A binder for this site must cover a largely helical surface where aliphatic and aromatic side chains lie among acidic and basic ones, burying the hydrophobic groups without stranding the charges. The target is a DNA-binding transcriptional regulator of the ArsR family, and the binder is a 68-residue helical miniprotein. All structures and binding outcomes described here are computed predictions, not measurements.

Target sequence: MVADPLSQVFSALADPTRRDIVARLAVADATVGELAAPYDVTVQAVSKHLKVLEDAGLVSRSREAQRRPVHLEAEVFDLMTKWIERYRRQAEERYRRLDDVLRDMPDDVRPDNPSQEGSPP

Starting binder sequence: QNFLEKIKGMSPLEALRYLSKMLRAIKEFGKFVRKARKEGLSYEEAVEKYKEEEPEKYKEFEEIVFNQ

In the starting design, binder helix 2 supplies most of the interface, running from target Tyr87 past Phe10 and Phe77 to Val27. Helix 1 covers target Phe10 and Ala14, and the binder's C-terminal backbone hydrogen bonds to target Arg19. Mutations always refer to the binder, and each candidate is made from and compared with the baseline, the best design up to that point.

Relative to the baseline, Ala15Thr + Lys27Tyr is predicted to bind far worse. Both sites are in helix 2, where Ala15 packs on target Phe10, and Lys27 lies against target Phe77 while forming a salt bridge with Asp78. The candidate has no reliable placement on the target. Tyrosine cannot replace the charge pair and threonine adds a branch at a packed site, so either could be responsible.

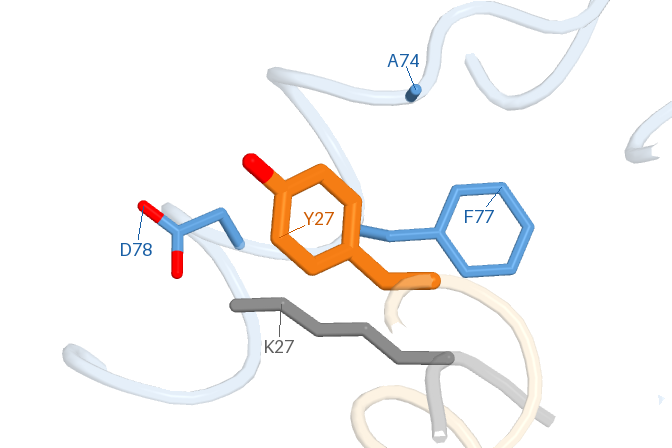
Lys27Tyr near target Ala74, Phe77 and Asp78, with the old side chain gray, the new one orange and target residues blue. Here and below, any dashes link polar atoms that lie close in one sampled model; only those that persist from model to model count as bonds in the text.

After Leu13Ile + Ser20Leu, the binder is expected to gain affinity over the baseline. Leu13 only grazes target Arg88 and Glu92, whereas Ile13 packs on Ala91, Glu92 and Tyr95. Further along helix 2, Ser20 scarcely reaches target Glu85, but Leu20 rests on Thr81, Ile84, Glu85 and Arg88. Even charged residues offer hydrocarbon stems for such packing. Added burial probably explains the gain, although the shares cannot be separated. Both mutations enter the baseline.

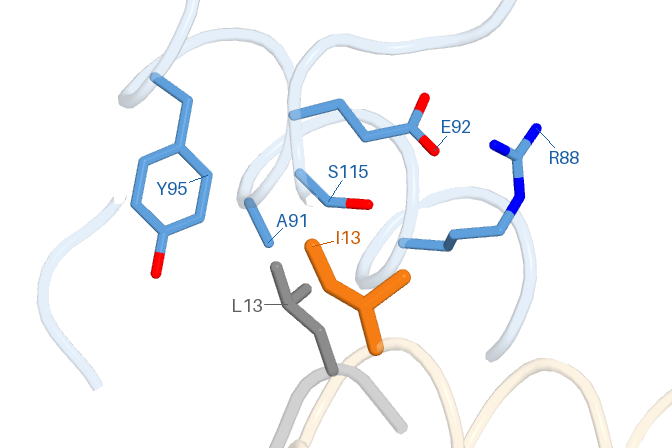
Leu13Ile beside target Arg88, Ala91, Glu92 and Tyr95.

The verdict on Ile13Pro + Leu20Glu is much poorer predicted binding. Pro13 retains only target Tyr95. Glu20 keeps target Ile84 and forms a salt bridge with Arg88, but gives up the rest of leucine's packing, while binder Arg17 loses its bridge to target Glu92. The new charge pair apparently cannot offset these losses, and proline may also disturb the helix.

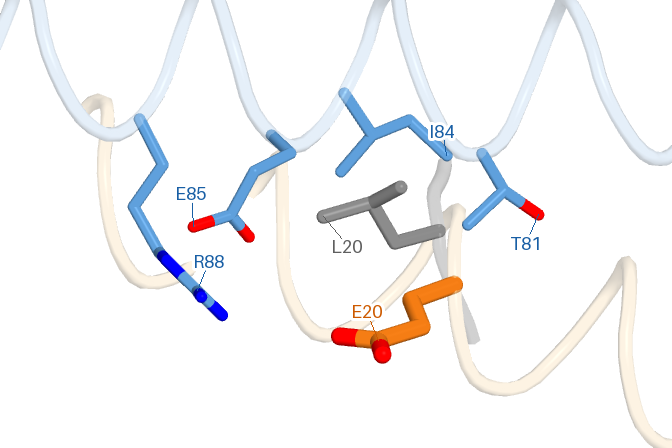
Leu20Glu among target Thr81, Ile84, Glu85 and Arg88.

Were the binder to take on Leu20Asp + Tyr43Arg, the expected result would be a large loss of binding. No dependable complex emerges. Aspartate puts a short, charged group where leucine covers target Ile84, close to the like charge of Glu85. In helix 3, Tyr43 packs on target Arg24 and Val27, so arginine there could meet repulsion as well.

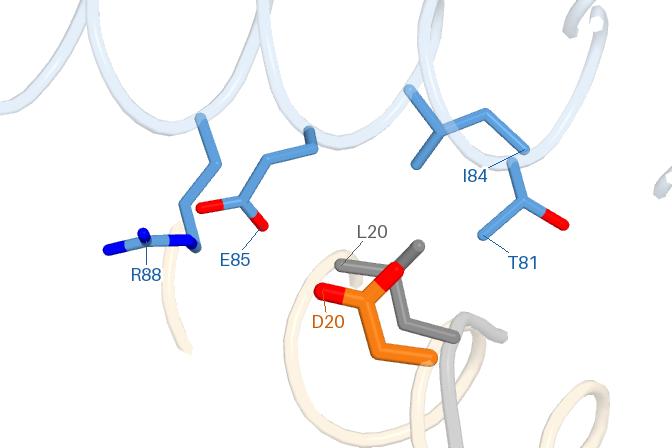
Leu20Asp, laid onto the earlier design's pose, with target Thr81, Ile84, Glu85 and Arg88.

Leu20Val is predicted to impair binding. Valine still touches target Ile84 but no longer packs on Thr81, Glu85 or Arg88, and binder Ile7 loses target Phe10. This single mutation suggests that position 20 needs reach as well as hydrophobicity, consistent with the results for serine and the acidic residues.

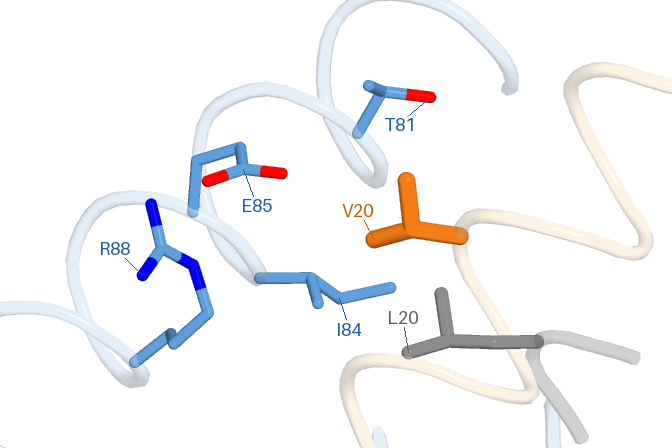
Leu20Val facing target Thr81, Ile84, Glu85 and Arg88.

When Ile7Val + Met22Ile is modeled, the complex is destabilized. The shorter Val7 in helix 1 has no steady contact to replace that of Ile7 with target Phe10. In helix 2, Ile22 keeps target Arg19 but misses Leu13, which methionine reaches. Binder Val65 also trades its packing and backbone hydrogen bond with target Arg19 for packing on Asp20. Shortening at either site plausibly loosens the fit.

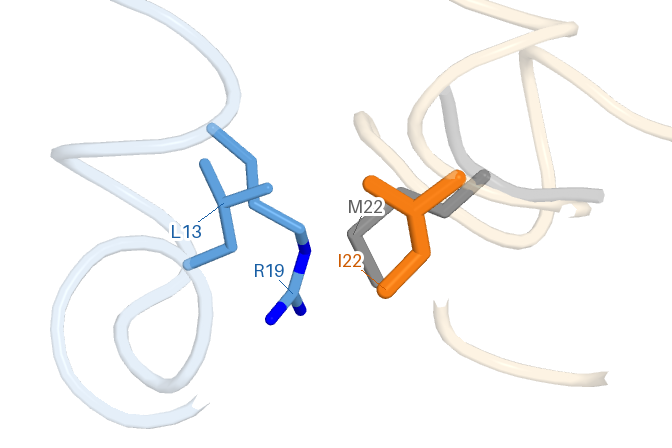
Met22Ile next to target Leu13 and Arg19.

Compared with the baseline, Arg17Phe + Tyr43Arg probably binds far worse. Although Arg17 sits near the like charge of target Arg88, it packs on that residue and forms a salt bridge with Glu92, which phenylalanine cannot do. The candidate's position on the target is unresolved. Tyr43Arg again removes the ring that packs on target Arg24 and Val27, so the loss cannot be assigned to position 17.

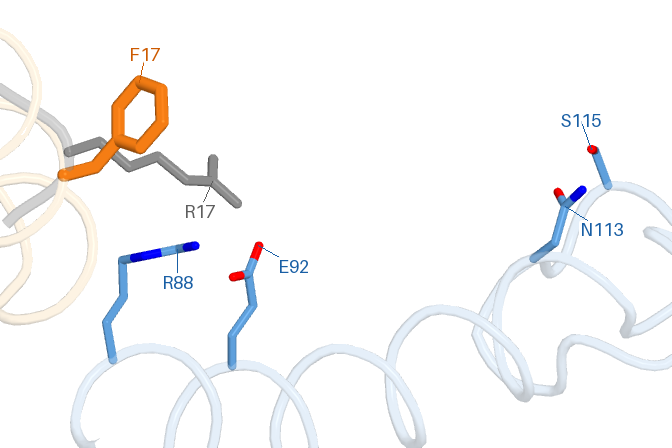
Arg17Phe near target Arg88 and Glu92.

With Phe29Met + Phe66Glu, the binder shows a large predicted loss of affinity. Phe29 in helix 2 covers target Ala23 and Val27, and Phe66 in helix 4 packs on target Asp20. The prediction yields no trustworthy arrangement of the chains. Flexible methionine may cover the small hydrophobic residues less well than a ring, and glutamate may be repelled by the aspartate.

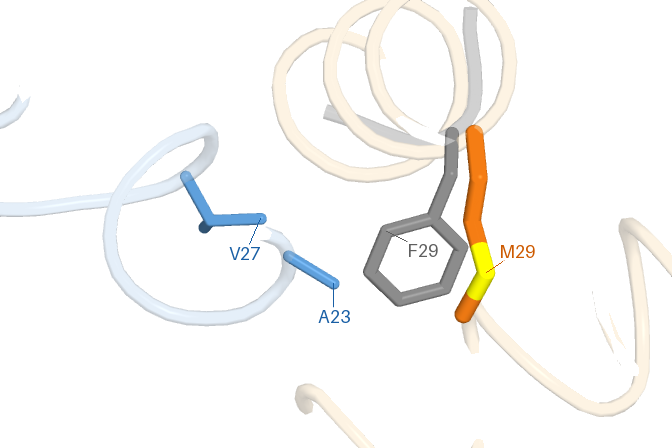
Phe29Met over target Ala23 and Val27.

For Leu4Val + Leu16Met, predicted binding is essentially unaffected, and the baseline stands. Val4 in helix 1 loses leucine's contact with target Ala14. Met16 in helix 2 keeps target Leu6 and Tyr87 while exchanging Phe10 and Arg88 for Ile84. The contact at position 4 seems dispensable, and methionine appears to be a fair substitute at 16, unless opposing effects cancel.

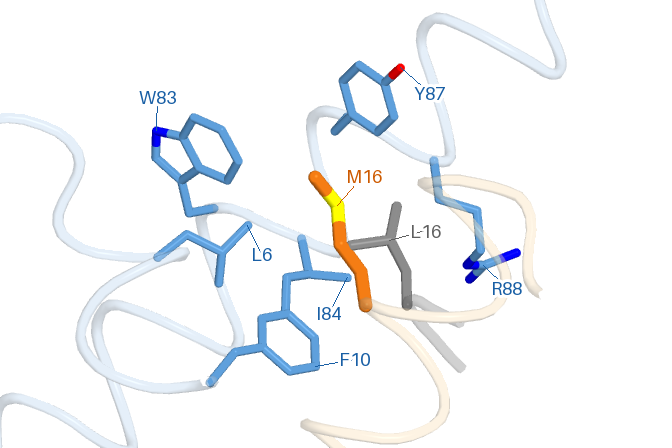
Leu16Met among target Leu6, Phe10, Ile84, Tyr87 and Arg88.

Adopting Ile13Leu + Leu19Gln would bring a severe loss of modeled binding. No credible binding mode remains. Position 13, which packs on target Ala91, Glu92 and Tyr95, merely returns to a residue that the starting complex accommodates. Suspicion therefore falls more on Gln19, which puts a polar amide where leucine nestles against target Val9, Phe10 and Ile84.

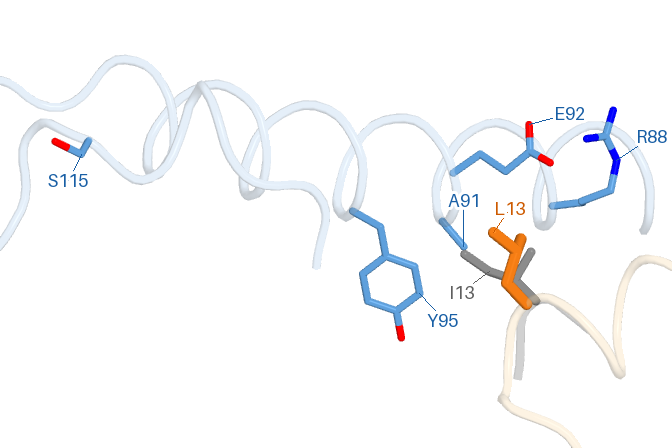
Ile13Leu alongside target Arg88, Ala91, Glu92 and Tyr95.

Leu16Ile + Leu23Val probably weakens binding. Ile16 keeps target Tyr87 and Arg88 and picks up Ile84, but leaves Leu6 and Phe10. Val23, like leucine, packs on target Phe77, and binder Pro12 gains target Tyr95. Both new residues branch next to the backbone, which may reduce their reach and make helix 2 less stable.

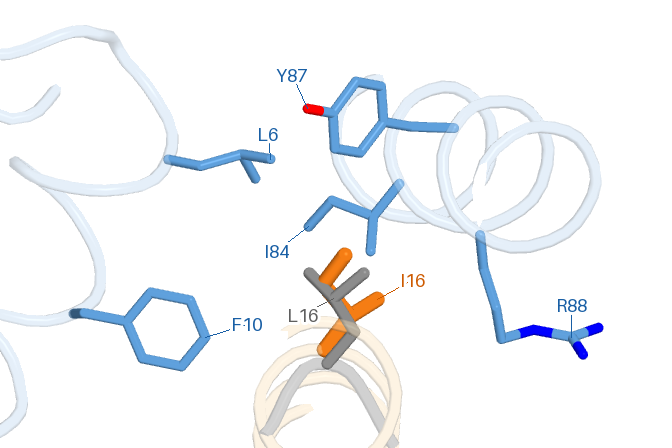
Leu16Ile with target Leu6, Phe10, Ile84, Tyr87 and Arg88.

When Gly30Leu is modeled, the complex is strongly destabilized. Gly30 in helix 2 makes only glancing contact with target Ala26 and Val27, and the leucine candidate finds no well-defined position. A bulky side chain may not fit in these surroundings, although there are no dependable contacts to confirm this.

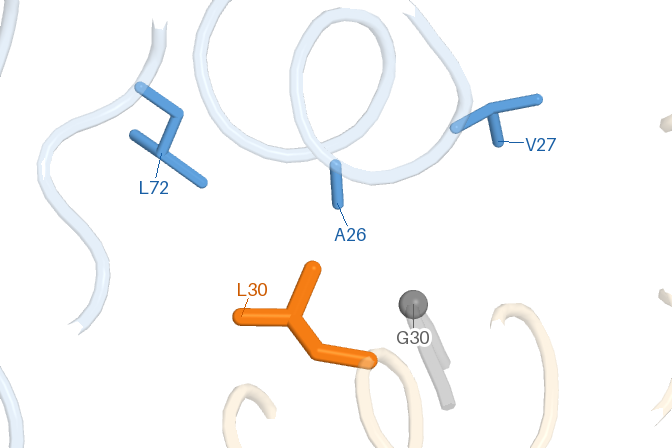
Gly30Leu near target Ala26, Val27 and Leu72.

Relative to the baseline, Leu23Met probably binds about the same. Methionine preserves the packing on target Phe77 and extends to Val9. The extra contact may be offset by the cost of ordering a more flexible side chain, and leucine is retained.

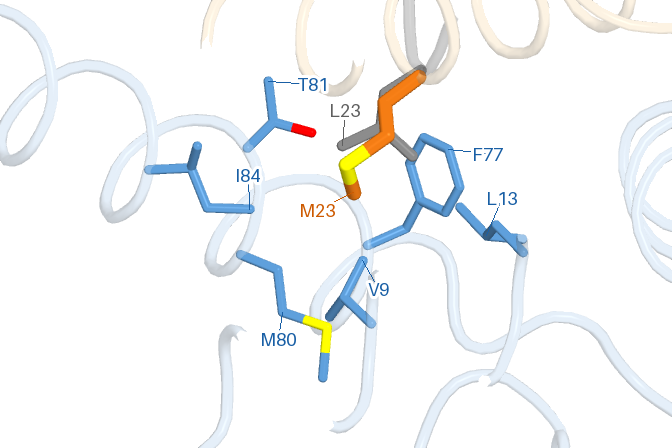
Leu23Met amid target Val9, Leu13, Phe77, Met80, Thr81 and Ile84.

After Leu23Gly + Ile64Glu, the binder is expected to suffer a steep drop in affinity. Its placement becomes uncertain. Glycine removes the side chain that packs on target Phe77 and tends to weaken a helix. Ile64 in helix 4 hydrogen bonds to target Arg19 through its backbone, which glutamate could also do, though the added charge might disturb the binder's own packing.

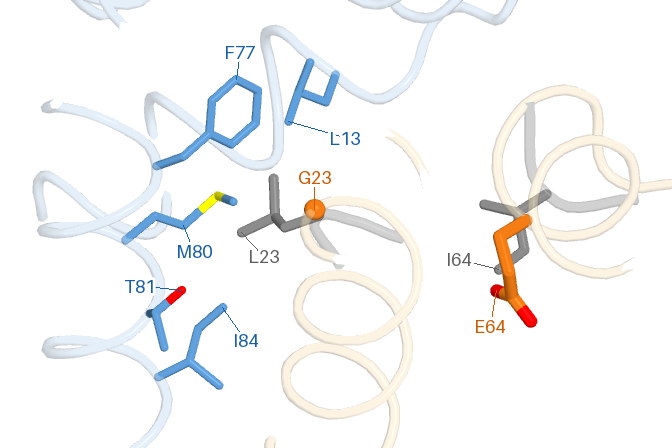
Leu23Gly + Ile64Glu, showing target Leu13, Phe77, Met80, Thr81 and Ile84.

The outcome for Gly30Leu + Val33Ala is improved predicted binding. Leu30 now packs on target Ala26, Leu72 and Phe77, and Ala33 touches both Ala26 and Val27, where valine meets only Val27. Binder Phe29 gains target Ala26, and binder Arg37 hydrogen bonds to the backbone of target Leu25 and Ala26, replacing the bond from binder Arg34 to Ala26. Binder Leu20 and Ile26 lose target Thr81 and Val22, respectively.

Since Gly30Leu alone fares so poorly on the same baseline, the smaller residue one helical turn away probably lets the helix settle with leucine in place. Val33Ala is not tested alone. Both mutations are carried forward.

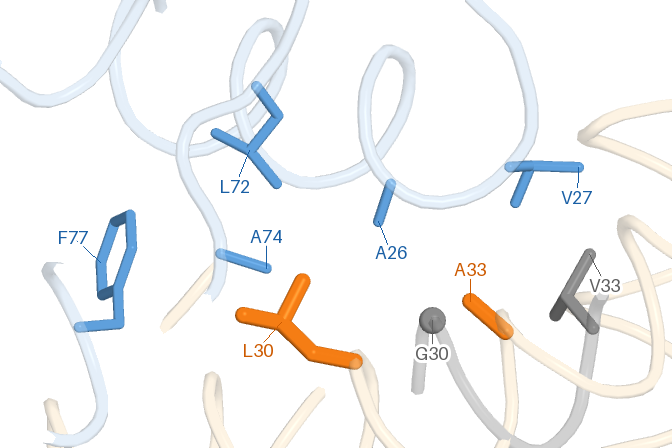
Gly30Leu + Val33Ala against target Ala26, Val27, Leu72, Ala74 and Phe77.

Were the binder to take on Leu23Met + Leu30Arg, predicted binding would stay about level. Met23 adds target Met80 and Ile84 to the contacts that leucine now makes with Val9, Phe77 and Thr81. Arg30 keeps target Ala26 and Leu72, exchanges Phe77 for Ala74, and forms a salt bridge with Asp78. Its long stem seems able to stand in for leucine while its charge finds a partner. The baseline is unchanged.

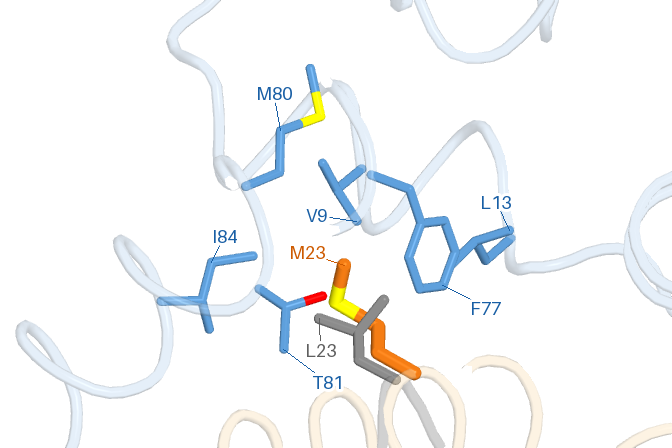
Leu23Met surrounded by target Val9, Phe77, Met80, Thr81 and Ile84.

Phe66Leu is predicted to improve binding. In this baseline, Phe66 in helix 4 only brushes target Asp20, and leucine is similarly marginal against Asp20 and Ala23. Binder Leu4 and Phe61 lose their packing on target Ala14 and Ala23, respectively, and binder Tyr43 loses a hydrogen bond to target Asp20. The contacts do not explain the gain. The mutation is kept.

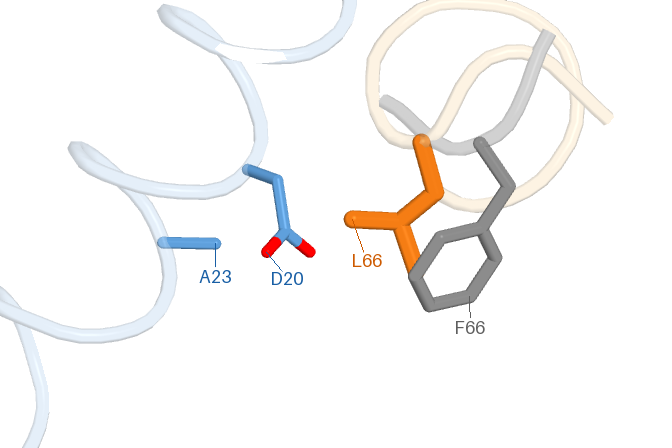
Phe66Leu beside target Asp20 and Ala23.

The best design overall is thus Leu13Ile + Ser20Leu + Gly30Leu + Val33Ala + Phe66Leu. It is predicted to bind far better than the starting design, with a confidently modeled interface.

Final binder sequence: QNFLEKIKGMSPIEALRYLLKMLRAIKEFLKFARKARKEGLSYEEAVEKYKEEEPEKYKEFEEIVLNQ

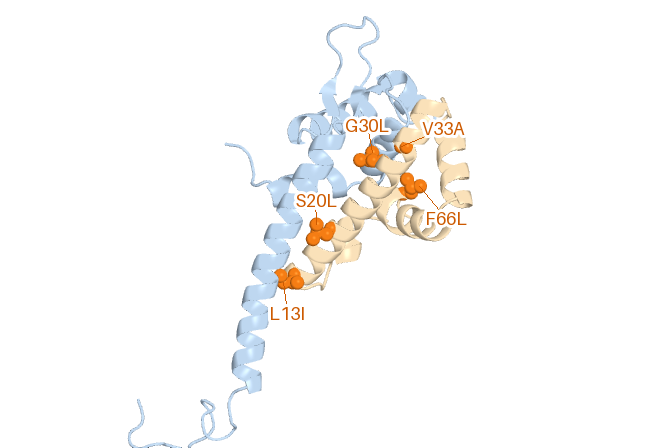
The whole final complex, with the target pale blue, the binder pale orange and the side chains that differ from the start as orange spheres.

The predictions favor a long hydrophobic stripe on binder helix 2. It comprises isoleucine at 13 against target Ala91 and Tyr95, leucine or methionine at 16 against target Leu6 and Tyr87, leucine at 19 on target Val9, Phe10 and Ile84, and leucine at 20 reaching across target Ile84 to Arg88. It continues with Met22 on target Leu13, leucine or methionine at 23 on target Phe77, and Phe29 over target Ala23 and Val27. Leucine at 30 is favored when accompanied by alanine at 33, and arginine is tolerated there alongside Met23.

Around this stripe, the preferred model pairs binder Arg17, Arg24, Lys27 and Arg37 with target Glu92, Glu85, Asp78 and Asp29, respectively. It also keeps binder Ile7 on target Phe10, binder Tyr43 against target Arg24, and leucine at the peripheral position 66. The predictions disfavor valine at 20 and a leucine at 30 beside Val33. On the weaker evidence of paired mutations, they also disfavor polar, acidic or shortened side chains within the stripe, arginine at 43, and removal of the flanking salt bridges.